# A nanobody against the strands of a cubilin CUB domain

The nanobody covered a surface made mostly of beta strands on a CUB domain of human cubilin. Its long CDR3 ran alongside one strand, pairing backbone to backbone, while CDR2 and part of the framework lay over neighbouring strands.

Target sequence: CGGELSGATGSFSSPGFPNRYPPNKECIWYIRTDPGSSIQLTIHDFDVEYHSRCNFDVLEIYGGPDFHSPRIAQLCTQRSPENPMQVSSTGNELAIRFKTDLSINGRGFNASWQAV

Starting nanobody: EVQLLESGGGEVQPGGSLRLSCAASGFTFSDYLMSWYRQAPGKQREWVSTILVNGGTFYAESVKGRFTISRDNAKNTLYLQMSSLRAEDTAVYYCAALDTRPRGGRPLYRIGKYYWGQGTLVTVKP

Predicted complex (target, then binder):
Amino acid sequence: CGGELSGATGSFSSPGFPNRYPPNKECIWYIRTDPGSSIQLTIHDFDVEYHSRCNFDVLEIYGGPDFHSPRIAQLCTQRSPENPMQVSSTGNELAIRFKTDLSINGRGFNASWQAV
Amino acid sequence: EVQLLESGGGEVQPGGSLRLSCAASGFTFSDYLMSWYRQAPGKQREWVSTILVNGGTFYAESVKGRFTISRDNAKNTLYLQMSSLRAEDTAVYYCAALDTRPRGGRPLYRIGKYYWGQGTLVTVKP
């Protein structure tokens, strides 16, 4: 899971989506679009079991090329098909990390992005 | 103000085809990300397909190669062409619209708001 993603649009998902995601995983995605553009990321389906304060299963989104960049979002609690999660960057790069532990799991997530 | 009206659902034999339509009004259709979702009896609503403002298309793994999403911005209509239908495709299918236009120049996290249609039932006979 994870990888480098480029181009004007794309998608990615948790491993096994829409089946339950595996325990003890860390998936890392780097998104890069053309210079001068920004990125709109939409998370269409997010079924990640909350256990406490994002200490277990979490999706984190950073507004730049790596995890030294400012963290835009930390997602671990929402199951809301009618309220998609949206993240906008100011630059052309995002770094994204999905970490899972041993316990409760859900179906995970699917996301798409577009340069704007 | 925003209205989404699905049509085209019905009963179909396995392996058959249906074309769903979603007529949109009350917003600038070409500025919105459009999606199809479905909800089978006893299951959670699940994402099926998305078409982006710039025309990029994405599909759930379970429907890739069988479903085609499209939009006609001149007619303010979203479509889902379904083929090779299976019993597990039986569900209420929902049209959904999302404003994805960015505001400001700073990183932004928000909970977006889908506008939803009423749904159209697709039944694939066993």
């Amino acid at each position: 899971c994870g990888g480098e993603l480029s181009g004007a649009t794309g998608s990615f998902s948790s491993p096994g989506f829409p089946n339950r995601y595996p325990p003890n995983k860390e998936c890392i995605w780097y998104i890069r679009t053309d210079p001068g553009s920004s990125i709109q990321l939409t998370i269409h389906d997010f079924d990640v079991e909350y256990h406490s304060r994002c200490n277990f299963d979490v999706l984190e989104i950073y507004g730049g090329p790596d995890f030294h960049s400012p963290r835009i979002a930390q997602l671990c609690t929402q199951r809301s098909p009618e309220n998609p999660m949206q993240v906008s960057s100011t630059g052309n790069e995002l770094a994204i990390r999905f970490k899972t532990d041993l316990s409760i799991n859900g179906r995970g997530f699917n996301a798409s992005w577009q340069a704007v | 103000e925003v209205q989404l009206l699905e049509s085209g659902g019905g009963e179909v034999q396995p392996g058959g085809s249906l074309r769903l339509s979603c007529a949109a009004s009350g917003f600038t259709f070409s500025d919105y990300l459009m999606s199809w979702y479905r909800q089978a009896p006893g299951k959670q609503r699940e994402w099926v397909s998305t078409i982006l403002v710039n025309g990029g298309t994405f599909y759930a793994e379970s429907v890739k190669g069988r479903f085609t999403i499209s939009r006609d911005n001149a007619k303010n209509t979203l479509y889902l062409q379904m083929s090779s239908l299976r019993a597990e495709d039986t569900a209420v299918y929902y049209c959904a619209a999302l404003d994805t236009r960015p505001r400001g120049g700073r990183p932004l996290y928000r909970i977006g708001k889908y506008y939803w249609g009423q749904g159209t039932l697709v039944t694939v006979k066993p």

All structures and effects on binding described here were predicted by a model, and none was measured at the bench. Residues are numbered sequentially along each chain rather than by an antibody scheme. Each trial put one mutation into the parent, the best design up to that point.

## CDR3 beside target Gln86, and CDR2 at target Gln114

The first trial, R110G in CDR3, ranked lower than the starting design and was dropped. Arg110 had paired its backbone with that of target Gln86, and also hydrogen-bonded to and packed against that residue. With glycine, the prediction did not settle on a reliable pose, so the new contacts could not be read. Losing the side chain and loosening the backbone may both have mattered.

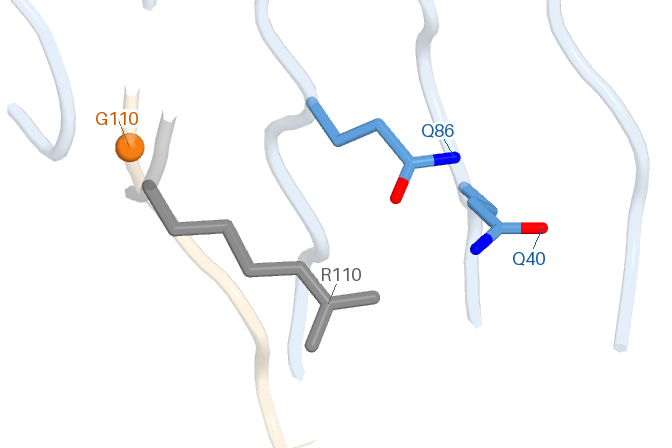
R110G beside target Gln40 and Gln86, with the old side chain in gray, the new residue in orange and the target's residues in blue. Throughout, dashed lines are the polar contacts of just the one model drawn; the description keeps to bonds found in a majority of the models.

V53T, in CDR2, ranked higher and became the parent. Valine had only grazed target Gln114, whereas threonine hydrogen-bonded to it. The two side chains have nearly the same shape, so the gain probably came from offering the glutamine's amide a hydroxyl in place of a methyl.

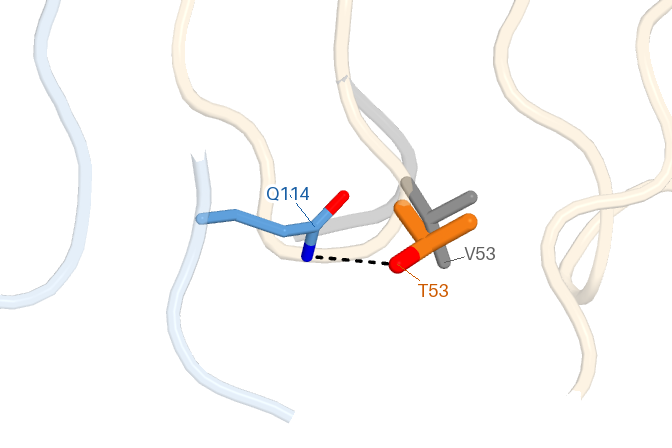
V53T next to target Gln114.

R106K, in CDR3, left the ranking about where it was and was not kept. Arg106 had no stable contact with the target, and lysine merely brushed target Thr90, against which binder Pro107 also settled. Exchanging one long cation for another at the rim seemed to matter little.

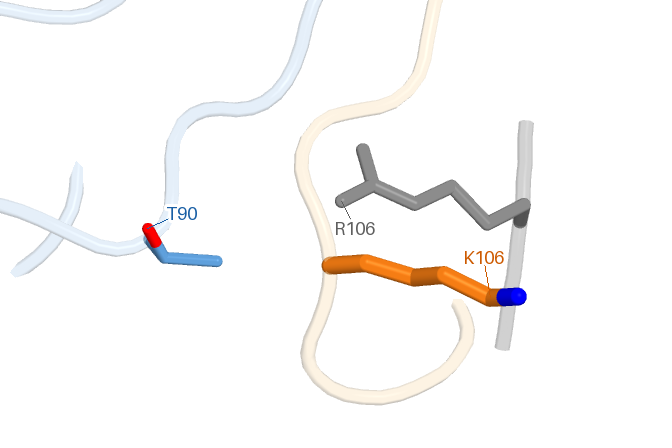
R106K near target Thr90, with the old binder superposed on the new pose.

With T100N, also in CDR3, the design ranked higher. In the parent, Thr100 made only glancing contact with target Gln40 and Gln86. Asparagine hydrogen-bonded to target Gln86 and Gln114, and through its backbone to Gln40. The backbone of binder Arg101 also bonded to Gln40, and binder Pro102 rested on target Val116. An amide can both donate and accept hydrogen bonds, which likely suited this cluster of glutamines. The mutation was carried forward with V53T.

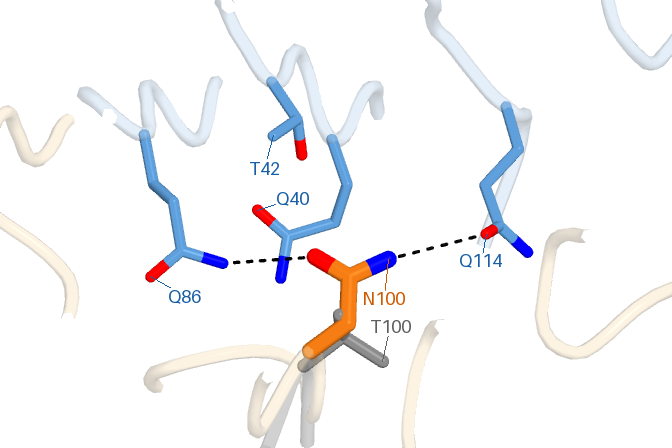
T100N among target Gln40, Thr42, Gln86 and Gln114.

## CDR3 over target Pro84 and Met85

G112D ranked lower, and the parent stood. Aspartate preserved the glycine's main-chain hydrogen bond with target Pro84, but the backbone of binder Asp99 lost its bond to target Gln86. Adding a charged side chain where there had been none may have disturbed the other arm of the loop.

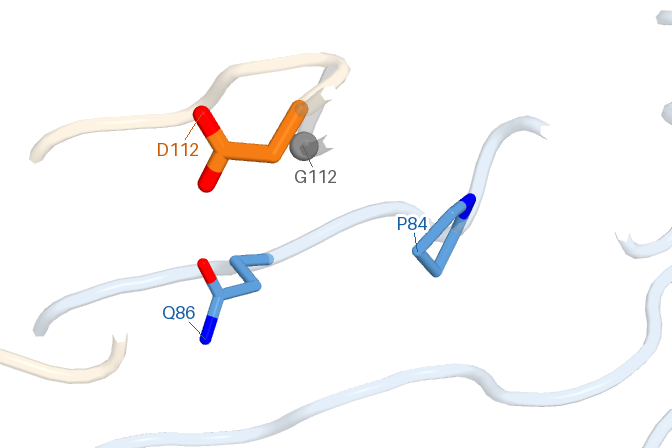
G112D beside target Pro84 and Gln86.

The next trial, Y109N, ranked below the parent and was set aside. The tyrosine had lain across a hydrophobic patch of target Ile72, Ala73, Leu75 and Met85. Asparagine still met Ala73 and Met85 and hydrogen-bonded to the backbone of Ile72, but no longer packed against Ile72 or Leu75. The polar bond apparently did not make up for the ring's coverage.

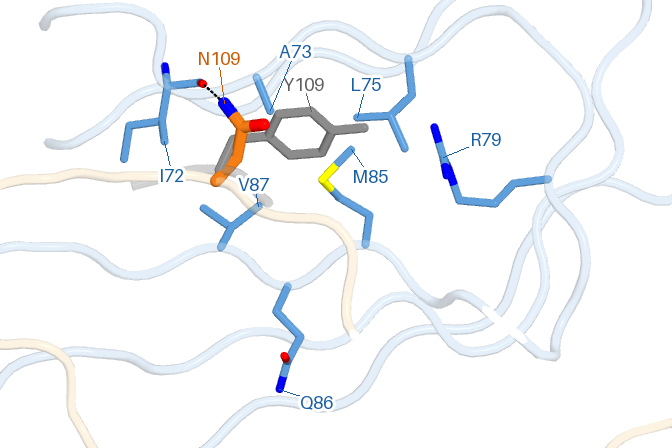
Y109N with surrounding target residues, including Ile72, Ala73, Leu75 and Met85.

## CDR2 over target Ser112

L52Y ranked higher and joined the parent. Leucine had rested on target Thr9 and Gln114. Tyrosine lay along target Ser112, Trp113 and Gln114, hydrogen-bonding to target Thr42 and to both the side chain and backbone of Ser112. A flat ring tipped with a hydroxyl seems well matched to this polar stretch of sheet.

Contacts shifted elsewhere too. Binder Tyr37 moved its hydrogen bond from the backbone of target His44 to that of Pro81, binder Leu33 left His44, and binder Arg45 met target Glu82. Binder Asn100 gave up its bond to target Gln86 while packing against target Gln40. Some of the gain may therefore reflect a broader reseating.

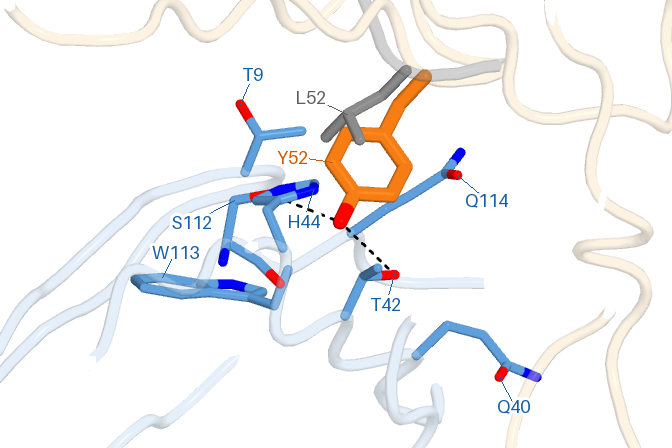
L52Y with nearby target residues, including Thr9, Thr42, Ser112, Trp113 and Gln114.

## CDR3 around target Ile72 and Leu75

With Y109R the design ranked lower, so tyrosine stayed. Arginine kept the packing against target Ala73 and Met85, but lost Leu75 and brought its positive charge close to target Arg79. Binder Asn54 also lost its hydrogen bond to the backbone of target Ala8. Repulsion may have contributed, although the loss of Leu75, shared with the asparagine variant, points to hydrophobic coverage as the common factor.

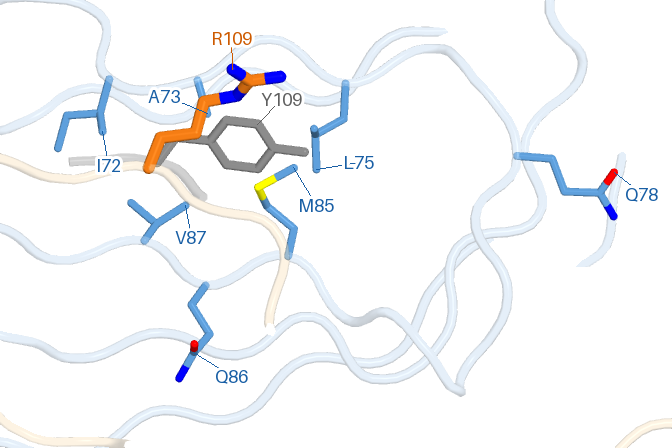
Y109R with neighbouring target residues, including Ala73, Leu75, Gln78 and Met85.

P107H made no appreciable difference to the ranking and was not retained. Proline had leaned on target Ile72 and Thr90, while histidine found no lasting partner. The surrounding loop may have compensated: binder Leu108 took up contact with Ile72, binder Pro102 replaced Asn100 against target Gln40, and binder Arg103 traded packing against target Ser88 for a backbone hydrogen bond to it.

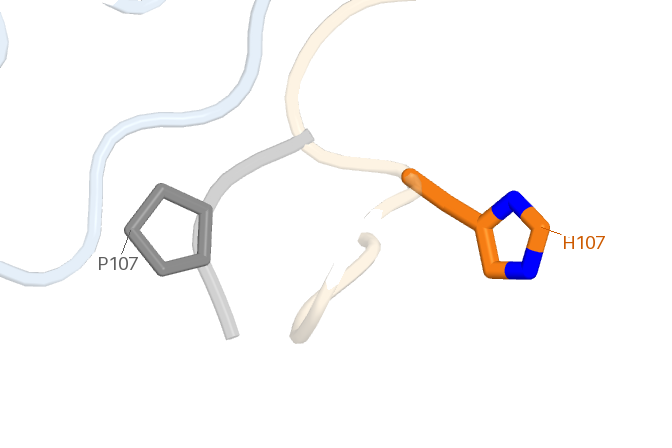
P107H, with the old binder superposed on the new pose and no target residue near enough to draw.

## CDR2 around target Gln114

T53N ranked lower than the parent and was discarded. Like threonine, asparagine hydrogen-bonded to target Gln114, and the backbones of binder residues 53 and 54 now bonded to it as well. Binder Asn100, however, lost its own bond to that glutamine. The two loops may have competed for one partner, though the contacts do not clearly explain the drop.

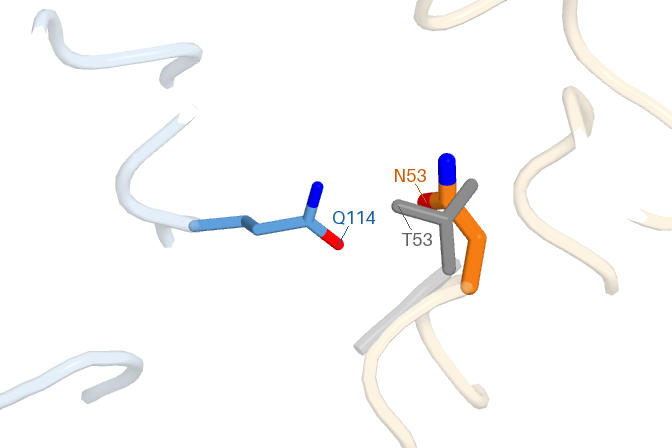
T53N beside target Gln114.

Y52I ranked far lower, leaving the parent unchanged. Isoleucine fell back on target Thr9 and Gln114, much as leucine had, without the tyrosine's bonds to target Thr42 and Ser112 or its packing along Ser112 and Trp113. Binder Asn54 let go of target Ala8 and Gln114, and binder Arg103 of target Ser88. Hydrogen bonds gained from binder Tyr37 to the target His44 backbone and from binder Asn100 to target Gln40 evidently did not compensate. Both aliphatic residues presumably lacked the reach and polar tip that this site rewards.

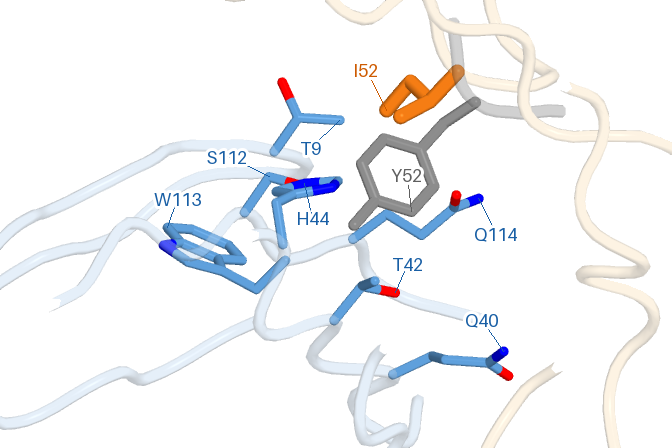
Y52I with nearby target residues, including Thr9, Thr42, Ser112, Trp113 and Gln114.

The neighbouring mutation N54V ranked lower and went no further. Valine still packed against target Gln114 and added a backbone hydrogen bond to it, but could not replace the asparagine's bond to the backbone of target Ala8. That loss is a plausible cause, although binder Arg103 also came away from target Ser88.

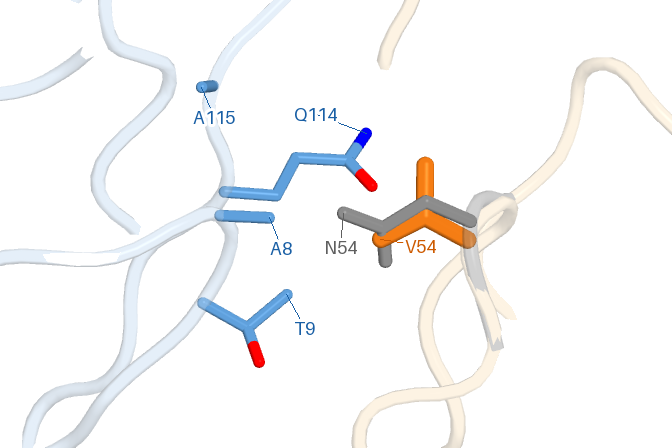
N54V among target Ala8, Thr9, Gln114 and Ala115.

## The base of CDR3 at target Pro84

Y114K placed the design far lower in the ranking and was rejected. The parent's Tyr114 had packed against target Pro84. Lysine kept that contact, packed against target Glu82 and hydrogen-bonded to its backbone, while binder Tyr109 gained a bond to target Arg79. Yet binder Asp99 lost its backbone bond to target Gln86, and binder Asn100 lost hold of target Gln40 and Gln114. The ring may have been bracing CDR3, a role its direct contacts would not reveal.

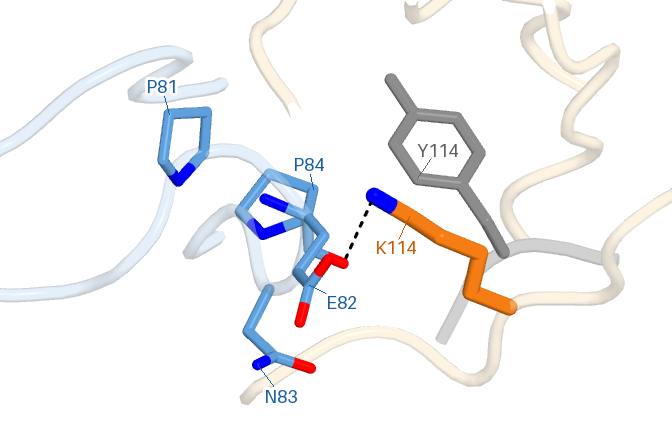
Y114K against target Pro81, Glu82, Asn83 and Pro84.

## CDR2 at target Gln114, and CDR3 at target Thr90

T53I ranked far below the parent, which kept its threonine. Isoleucine only skimmed target Gln114, with no hydroxyl to bond to it. The binder also lost the contacts of its Asn54, Asn100 and Arg103 with target Ala8, Gln40 and Ser88, respectively. Taken with valine and asparagine, this suggested that position 53 needed to be both compact and polar.

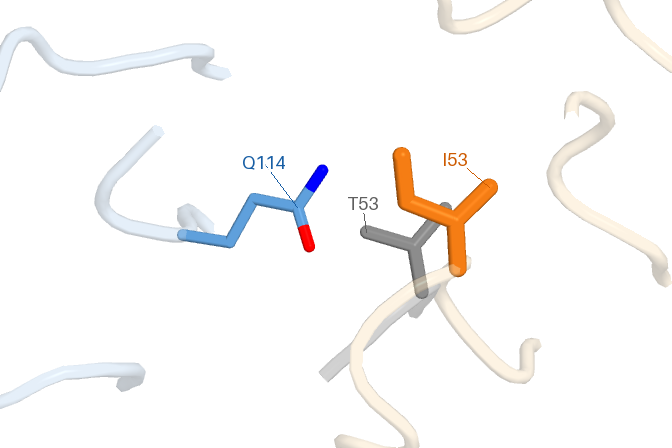
T53I next to target Gln114.

P107A ranked about level with the parent and was not adopted. Alanine held on to target Ile72 but not Thr90, and binder Tyr37 gained contact with target Glu82. As with histidine, the proline's packing appeared dispensable.

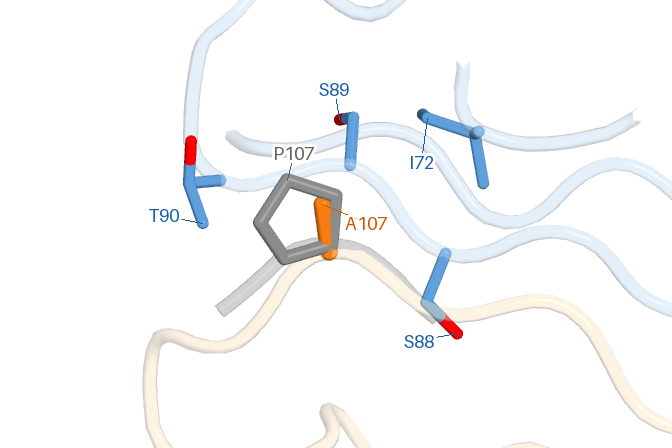
P107A near target Ile72, Ser88, Ser89 and Thr90.

## The interface as a whole

The best design combined L52Y, V53T and T100N. It ranked far higher than the starting nanobody, and its interface was predicted with moderate confidence.

Final nanobody: EVQLLESGGGEVQPGGSLRLSCAASGFTFSDYLMSWYRQAPGKQREWVSTIYTNGGTFYAESVKGRFTISRDNAKNTLYLQMSSLRAEDTAVYYCAALDNRPRGGRPLYRIGKYYWGQGTLVTVKP

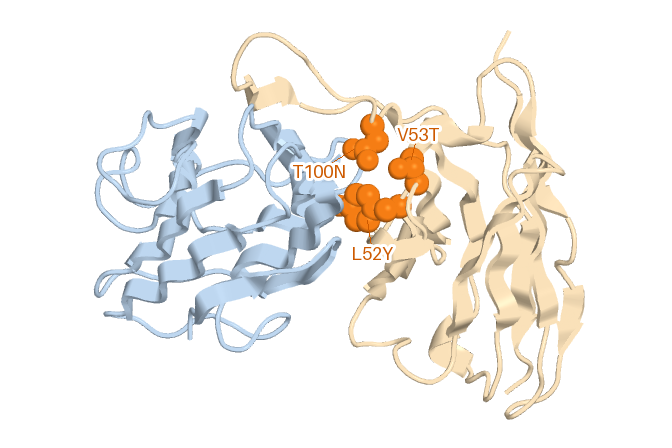
The whole final complex, with the target in pale blue, the binder in pale orange and the side chains changed from the start as orange spheres.

On the polar strands around target Gln40, Thr42, Ser112 and Gln114, the predictions favored hydrogen-bonding side chains of fitting size: tyrosine at binder position 52, a compact threonine at 53, and asparagines at 54 and 100. In CDR3 they favored a broad aromatic side chain at 109 over target Ala73, Leu75 and Met85, arginine at 110 against target Gln86, glycine at 112 and tyrosine at 114. Beneath these lay the backbone pairing of binder residues 108, 110 and 112 with target Ser88, Gln86 and Pro84. Binder Phe58 and the framework contacts, including a salt bridge from binder Arg45 to target Glu82, were never tested by mutation.

The predictions disfavored aliphatic side chains at binder positions 52 to 54, a small polar or positive residue at 109, and the charges tried at 112 and 114, while positions 106 and 107 tolerated their substitutions. New contacts at a mutated residue were a poor guide on their own, since several mutations made them while contacts elsewhere gave way, and ranked lower.